Designing a minibinder against a bacterial mRNA interferase

The target is a bacterial mRNA interferase, an enzyme that cleaves messenger RNA.

Target sequence: MANTSGSSPAVRRGEIWWVDFDPTQGAELRKRRPAVVITADGLNRARRTVVVVPLSSGPQPHPPIVVATPSAGQRSVAVCDQLRAVDKRRLVRNEGRLSGADLISIEEGIRRILAL

The starting binder, an 87-residue helical protein: SEQLKKLLEIAKNPNASIKELRKVFFNLIYIPDLSIEALEKAIEIYKGLRKRFKEDGQEIVLRWVKLFLSATYGELKEAKEEEKRNQ

Backbone model:
């Protein structure tokens, strides 16, 4: 149980990781950006990919698209409409964990975008 | 699996509402199934969603579907390469 895919660290829901996003998605060159893992740990263990939401410090909150995530910093926001699946190998550094309240805000944002 | 079969039926139903199709997307992204058959079925579902969301101008979910479709193709490619290495 303690051994997962050799030397790779476990990826858990709510963790903030620096992620190397796919450079083929426009003019973005090898940009490394923080993102939070929103998928449950069972899925995170079972799949090669995880679902993440990028974090930023520039935009103002505008729910449901941009939601405040103060546990990651005073000006921290989650950009919910930039939700994506990424290969775990693109997660390069763990920077801690969002609060439960911030995770709830992100999931509510996603549900509202989907009108669920 | 039974869940994937149900999602595919909805995605292929021309009378499915946009709300039903958004729910299909939401359920699909959380399915922890890595078999080649399951990945192929997920791709078929995403393709159906892509068509319908494009037709109905569903900009955000269309972008999400395109991204998840691309990631799922990547997973399928890796699963097939793993199968070849084990032969």
């Amino acid at each position: 149980m303690a051994n997962t895919s050799g030397s790779s660290p476990a990826v858990r829901r709510g963790e903030i990781w620096w992620v190397d996003f796919d450079p083929t998605q426009g003019a973005e060159l090898r940009k490394r950006r923080p993102a939070v893992v929103i998928t449950a740990d069972g899925l995170n263990r079972a799949r090669r990919t995880v679902v993440v939401v990028p974090l930023s410090s520039g935009p103002q909150p505008h729910p449901p698209i941009v939601v405040a995530t103060p546990s990651a910093g005073q000006r921290s926001v989650a950009v919910c409409d930039q939700l994506r699946a990424v290969d775990k190998r693109r997660l390069v550094r763990n920077e801690g964990r969002l609060s439960g309240a911030d995770l709830i805000s992100i999931e509510e944002g996603i549900r509202r975008i989907l009108a669920l | 699996s039974e869940q994937l079969k149900k999602l595919l039926e909805i995605a292929k139903n021309p009378n499915a509402s946009i709300k039903e199709l958004r729910k299909v997307f939401f359920n699909l992204i959380y399915i922890p199934d890595l078999s080649i058959e399951a990945l192929e079925k997920a791709i078929e579902i995403y393709k159906g969603l892509r068509k319908r969301f494009k037709e109905d101008g569903q900009e955000i979910v269309l972008r999400w579907v395109k991204l998840f479709l691309s990631a799922t193709y990547g997973e399928l490619k890796e699963a097939k390469e793993e199968e070849k290495r084990n032969q």

The target's site combines a hydrophobic surface, including Leu83, Ile110, Ile113 and Leu114, with acidic Asp81 and basic Arg47, Arg48, Arg84 and Arg89. The binder faces it mainly with helices 2 and 4. All structures and binding effects described here are computed predictions, not laboratory measurements. Each variant mutates the best design so far, initially the starting binder.

1. Problem: In helix 4, binder Ile60 rests against target Asp81 and Ile113. Is mutating isoleucine 60 to glutamate expected to keep, gain or lose binding? Solution: It is likely to lose a great deal. No reliable binding arrangement emerges, probably because a negative charge replaces hydrophobic contact beside an aspartate.

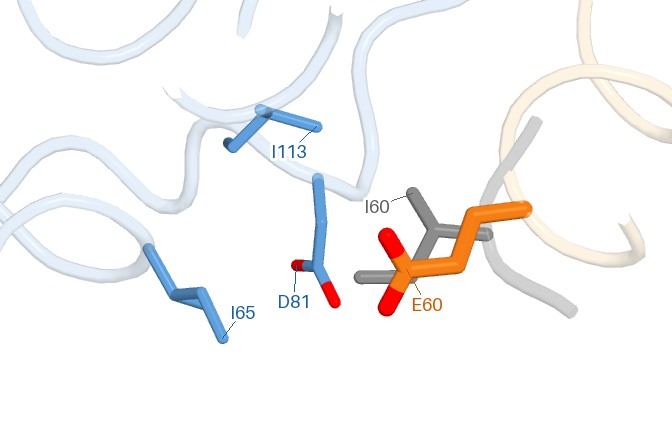
Isoleucine 60 to glutamate, with the old side chain gray, the new one orange, and target Ile65, Asp81 and Ile113 blue. These views use one predicted model apiece and draw its polar contacts as dashes; only those that persist from model to model count as bonds in the text.

2. Problem: Binder Glu78, in helix 4, touches target Arg48 and forms a salt bridge with Arg89. Does glutamate 78 to lysine at least match the starting binder? Solution: No, it is predicted to fall far short. The complex becomes uncertain, plausibly because both arginines repel lysine.

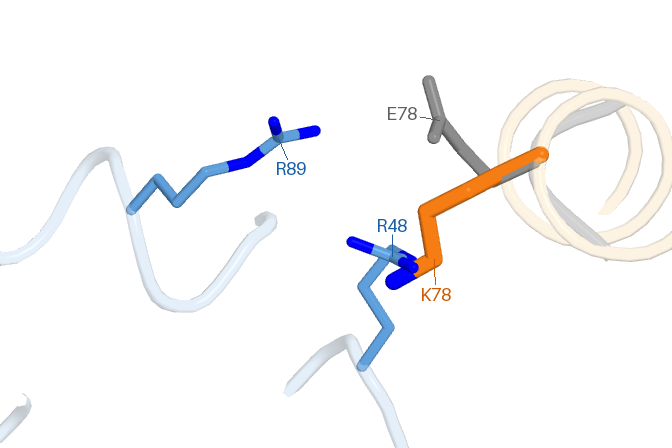
Glutamate 78 to lysine, overlaid on the earlier design's pose, near target Arg48 and Arg89.

3. Problem: Binder Arg63, in helix 4, holds target Asp81 through a salt bridge and a hydrogen bond to its backbone. Is the arginine 63 to serine variant stronger or weaker? Solution: Much weaker, by prediction. It finds no dependable placement; serine is presumably too short, and lacks the charge, to replace those interactions.

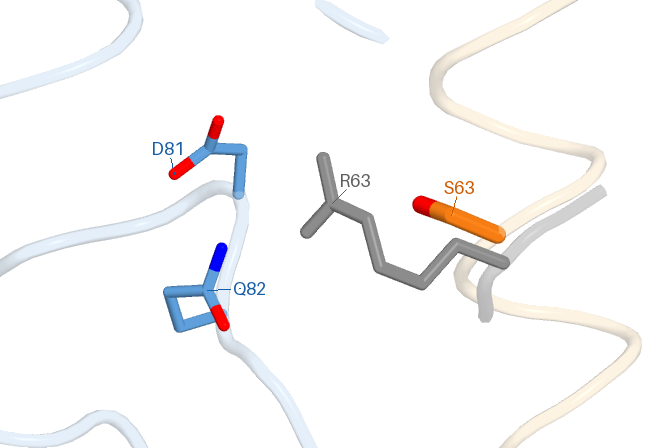
Arginine 63 to serine, beside target Asp81 and Gln82.

4. Problem: Binder Tyr30, in helix 2, lies against target Thr39 and Leu43. Does tyrosine 30 to lysine make a better binder? Solution: Yes, predicted binding improves, making this the best design so far. Lys30 only grazes target Leu43, and binder Glu75 stops packing against target Arg48, so the contacts do not explain the gain.

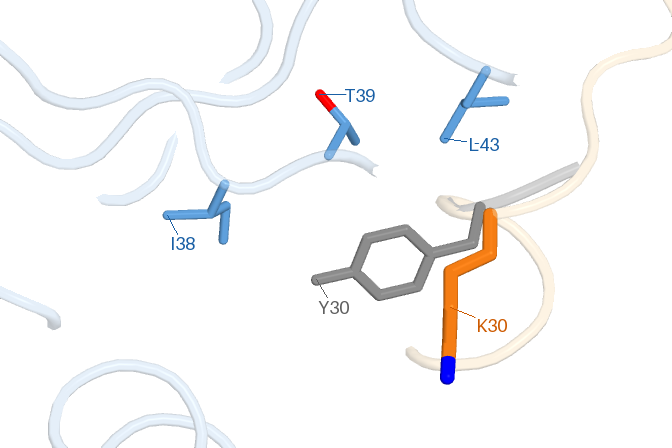
Tyrosine 30 to lysine, with target Ile38, Thr39 and Leu43.

5. Problem: Binder Glu75, in helix 4, forms a salt bridge with target Arg47 and touches and hydrogen-bonds to Thr49. Should glutamate 75 to glutamine keep, gain or lose binding? Solution: A large loss is expected. No convincing complex forms even though glutamine is similar in size, suggesting that the negative charge matters here.

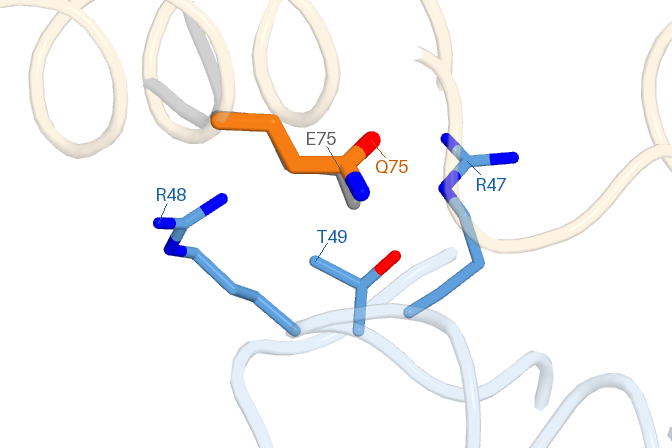
Glutamate 75 to glutamine, overlaid on the earlier design's pose, near target Arg47, Arg48 and Thr49.

6. Problem: Binder Phe26, in helix 2, contacts target Arg111, Leu114 and Leu116. Does phenylalanine 26 to tyrosine clear the bar set by the best design so far? Solution: Yes, it is predicted to surpass it, and is carried forward. Tyr26 keeps those contacts, touches target Ile110 and hydrogen-bonds to Glu107, while binder Glu75 regains target Arg48. The hydroxyl probably adds a polar anchor without sacrificing the ring's packing.

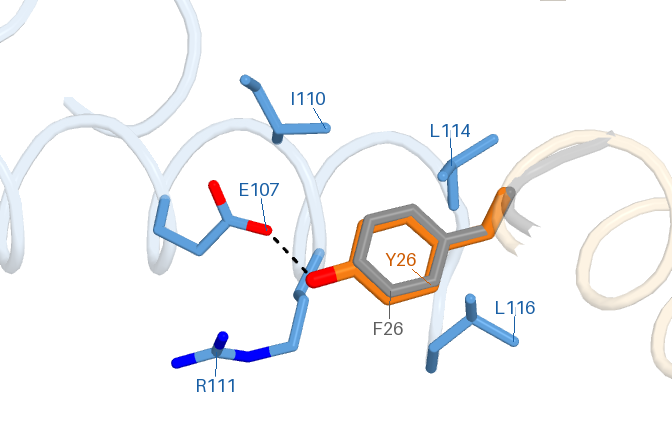
Phenylalanine 26 to tyrosine, among target Glu107, Ile110, Arg111, Leu114 and Leu116.

7. Problem: Binder Phe68, in helix 4, nestles among target Val51, Leu83, Arg84 and Ala85. Does phenylalanine 68 to tryptophan strengthen or weaken binding? Solution: It greatly weakens modelled binding. The binder cannot be placed reliably, perhaps because the larger double ring overfills this pocket.

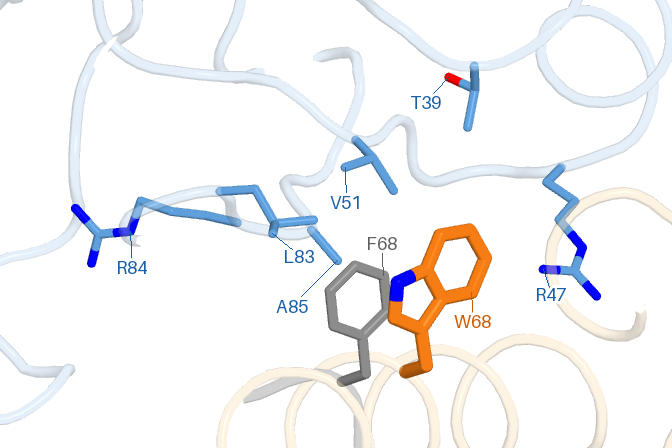
Phenylalanine 68 to tryptophan, with target residues including Val51, Leu83, Arg84 and Ala85.

8. Problem: Binder Ile31, in a loop, makes a backbone hydrogen bond with target Arg47. Does isoleucine 31 to arginine improve the binder? Solution: No, the prediction is far worse, with no trustworthy complex. A backbone bond alone does not explain this; arginine might reshape the loop or be repelled by this basic region.

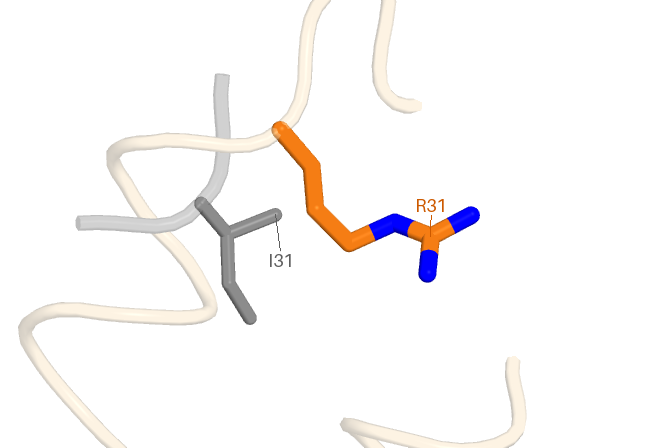
Isoleucine 31 to arginine, overlaid on the earlier design's pose, with no target residue close enough to draw.

9. Problem: Binder Leu39, in helix 3, just brushes target Arg47. Is leucine 39 to isoleucine expected to keep, gain or lose binding? Solution: It is likely to keep it, and leucine stays. Ile39 has no consistent target contact, suggesting that the light touch contributes little.

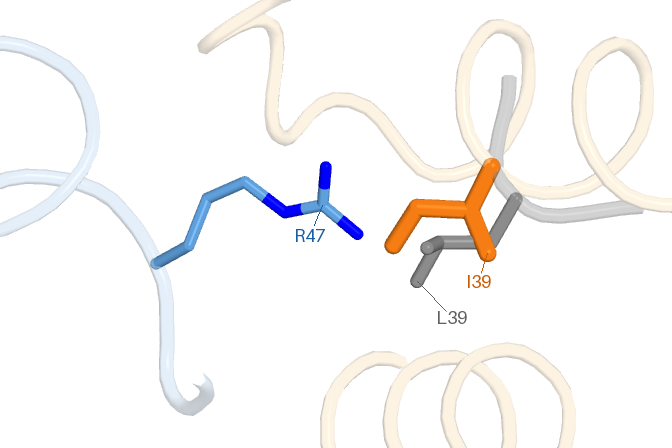
Leucine 39 to isoleucine, near target Arg47.

10. Problem: Consider the same binder leucine, at the fringe of target Arg47. Does leucine 39 to aspartate equal the best design so far? Solution: No, its computed binding falls short. Aspartate also only brushes that arginine. Since isoleucine is tolerated, a hydrophobic side chain here may support the binder's own fold.

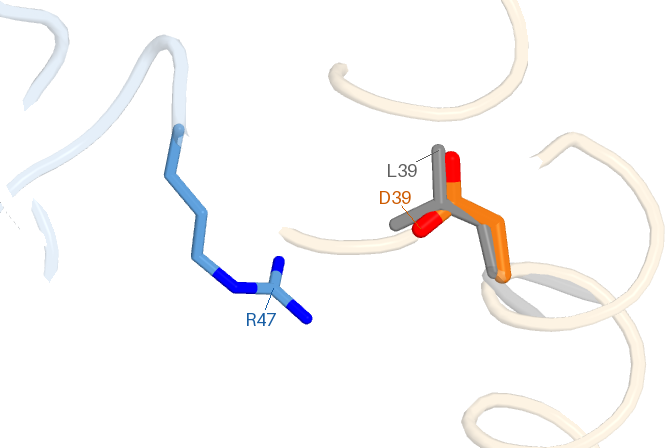
Leucine 39 to aspartate, near target Arg47.

11. Problem: Binder Pro32, in a loop, leans on target Leu43. Is the proline 32 to valine variant stronger or weaker? Solution: Far weaker, in the prediction. Valine touches both target Leu43 and Ala46, while binder Glu75 loses its packing against target Arg48. Proline's rigidity may matter more than an added contact.

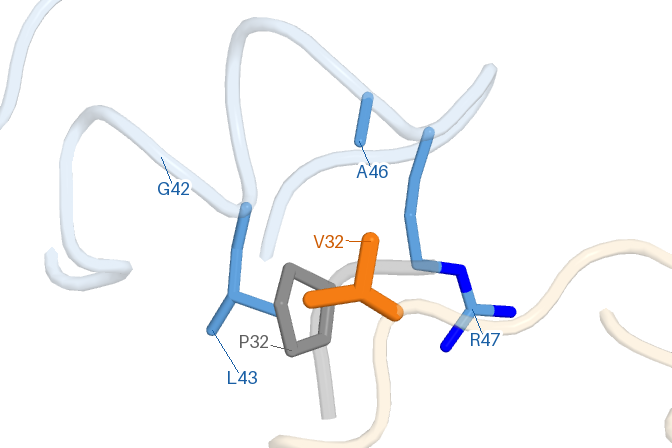
Proline 32 to valine, with target Gly42, Leu43, Ala46 and Arg47.

12. Problem: Binder Leu67, in helix 4, contacts target Gln25 and Arg84. Does leucine 67 to asparagine make a better binder? Solution: Yes, it is predicted to, and this becomes the best design so far. Asn67 stays against target Arg84 and hydrogen-bonds to the backbone of Ala85. Elsewhere, binder Leu34 gains target Arg48, while binder Tyr26, Pro32 and Val61 lose target Ile110, Leu43 and Leu114, respectively. The new bond, impossible for leucine's side chain, plausibly outweighs those losses.

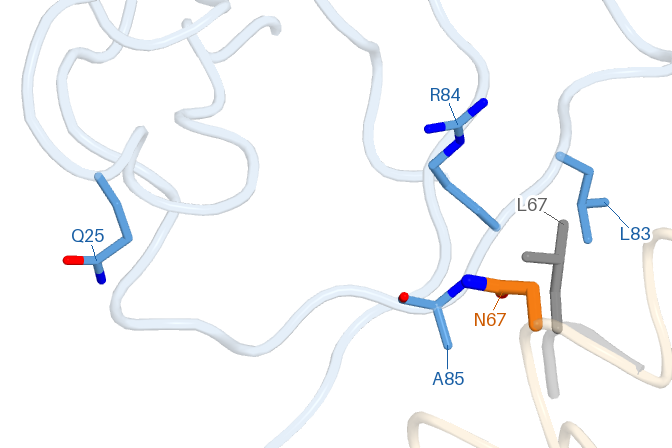
Leucine 67 to asparagine, with target Gln25, Leu83, Arg84 and Ala85.

13. Problem: Binder Lys23, in helix 2, scarcely reaches target Leu116. Should lysine 23 to leucine keep, gain or lose binding? Solution: Binding is expected to stay about level, so lysine remains. Leucine settles against target Leu116, but that hydrophobic contact apparently brings little net benefit.

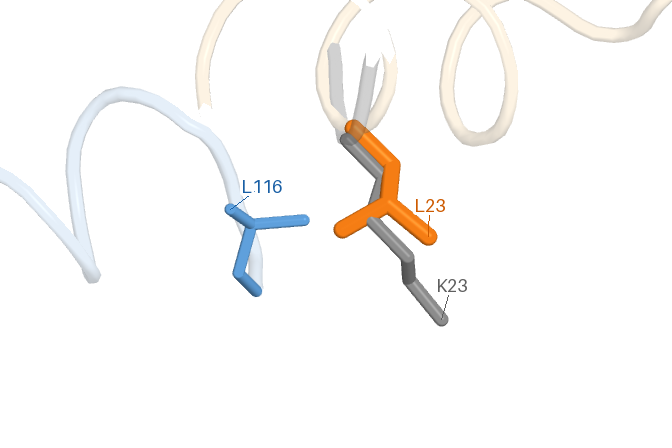
Lysine 23 to leucine, beside target Leu116.

14. Problem: Binder Glu75 now pairs with target Arg47, touches Arg48 and Thr49, and hydrogen-bonds to Thr49 and the Arg48 backbone. Does glutamate 75 to aspartate measure up to the best design so far? Solution: No, predicted binding drops. Asp75 makes only a salt bridge with target Arg48, and binder Leu34 shifts from target Arg48 to Ala46. The shorter side chain keeps the charge but seemingly cannot reach the original network.

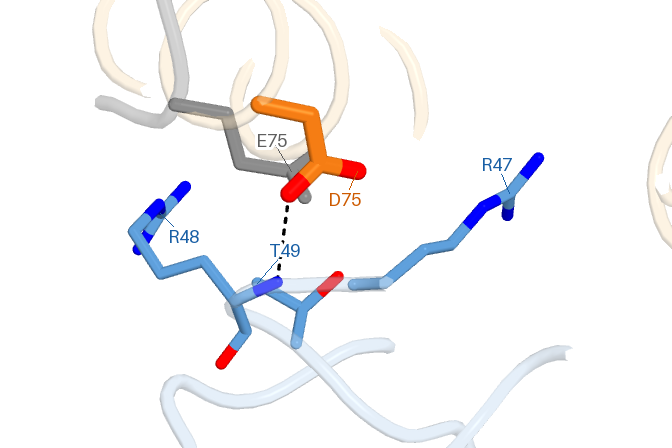
Glutamate 75 to aspartate, with target Arg47, Arg48 and Thr49.

15. Problem: Binder Asn67 touches target Arg84 and bonds to the Ala85 backbone. Is the asparagine 67 to aspartate variant stronger or weaker? Solution: Neither; it is modelled about on par, and asparagine stays. Aspartate preserves both interactions and adds a salt bridge with target Arg84, while binder Leu34 loses target Arg48. The backbone bond that both residues make may be what counts.

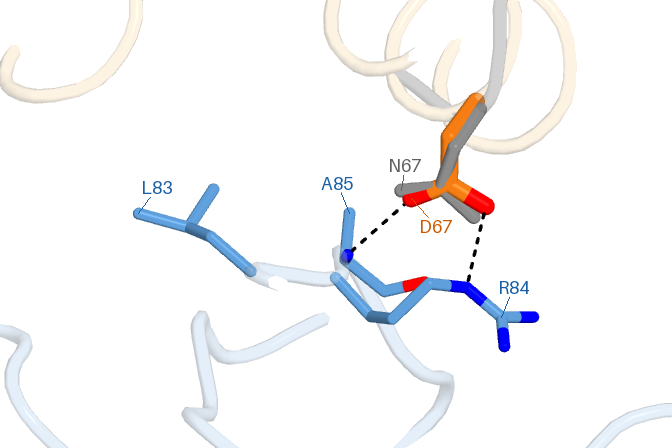
Asparagine 67 to aspartate, with target Leu83, Arg84 and Ala85.

16. Problem: Binder Glu78 still lies against target Arg48 and pairs with Arg89. Does glutamate 78 to glutamine improve the binder? Solution: No, predicted binding is much the same, and glutamate is retained. Glutamine loses the salt bridge but touches and hydrogen-bonds to target Arg48. Lysine's earlier penalty therefore probably reflects its positive charge more than the missing bridge.

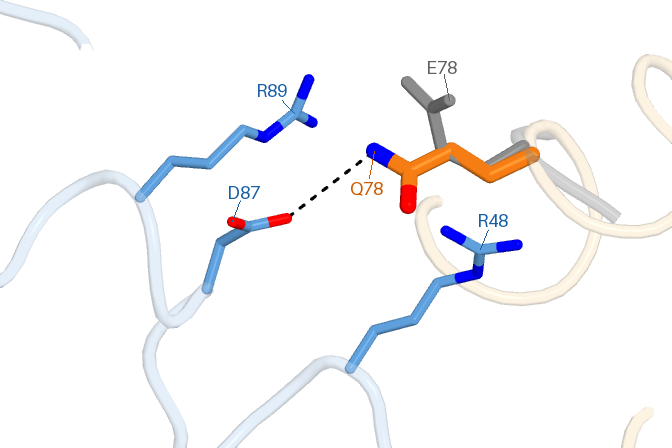
Glutamate 78 to glutamine, with target Arg48, Asp87 and Arg89.

17. Problem: Binder Trp64, in helix 4, contacts target Asp81, Leu83, Ile110, Ile113 and Leu114, and hydrogen-bonds to the Asp81 backbone. Is tryptophan 64 to leucine expected to keep, gain or lose binding? Solution: A heavy loss is predicted. Leucine reaches only target Leu83. Binder Phe25 gains target Leu114, but binder Ile60 loses both its partners and binder Glu75 no longer packs against target Arg48. Leucine appears too small to span this hydrophobic surface.

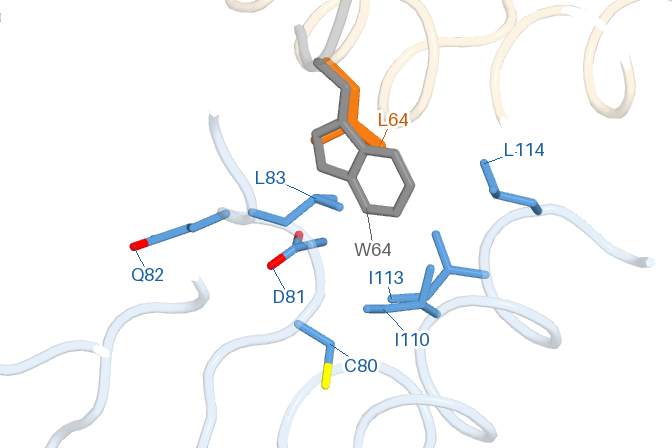
Tryptophan 64 to leucine, with target residues including Asp81, Leu83, Ile110, Ile113 and Leu114.

The best design overall is variant 12, which combines tyrosine 30 to lysine, phenylalanine 26 to tyrosine and leucine 67 to asparagine. It is predicted to bind far better than the starting binder, with a confidently modelled interface.

Final sequence: SEQLKKLLEIAKNPNASIKELRKVFYNLIKIPDLSIEALEKAIEIYKGLRKRFKEDGQEIVLRWVKNFLSATYGELKEAKEEEKRNQ

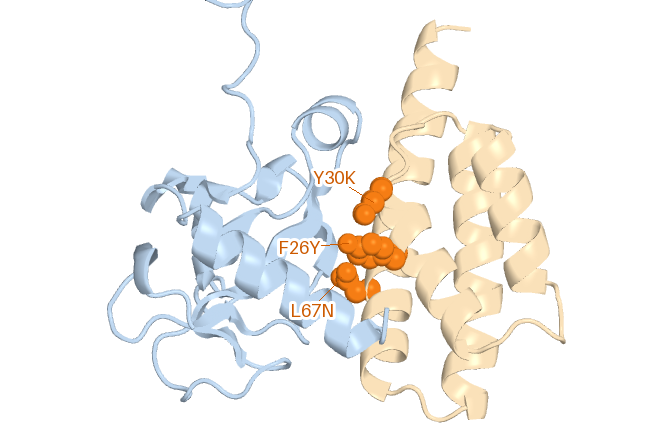
The final complex, with the target pale blue, the binder pale orange and side chains that differ from the start as orange spheres.

What does this target want from a binder? The predictions favor a helix 4 that covers its hydrophobic surface with Ile60, Trp64 and Phe68. Polar anchors accompany them: binder Arg63 for target Asp81, asparagine or aspartate at 67 for the target's Ala85 backbone, and glutamate at 75, with both the charge and the reach for target Arg47 and Thr49. Elsewhere on the binder, they favor tyrosine at 26 to meet target Glu107, lysine over tyrosine at 30, Ile31 and Pro32 in the loop, leucine or isoleucine at 39, and glutamate or glutamine at 78.

The predictions disfavor negative charge at binder positions 39 and 60, positive charge at 31 and 78, and valine in place of the loop proline. They also argue against shrinking the binder's Arg63 or Trp64, enlarging its Phe68, and shortening or neutralizing its Glu75.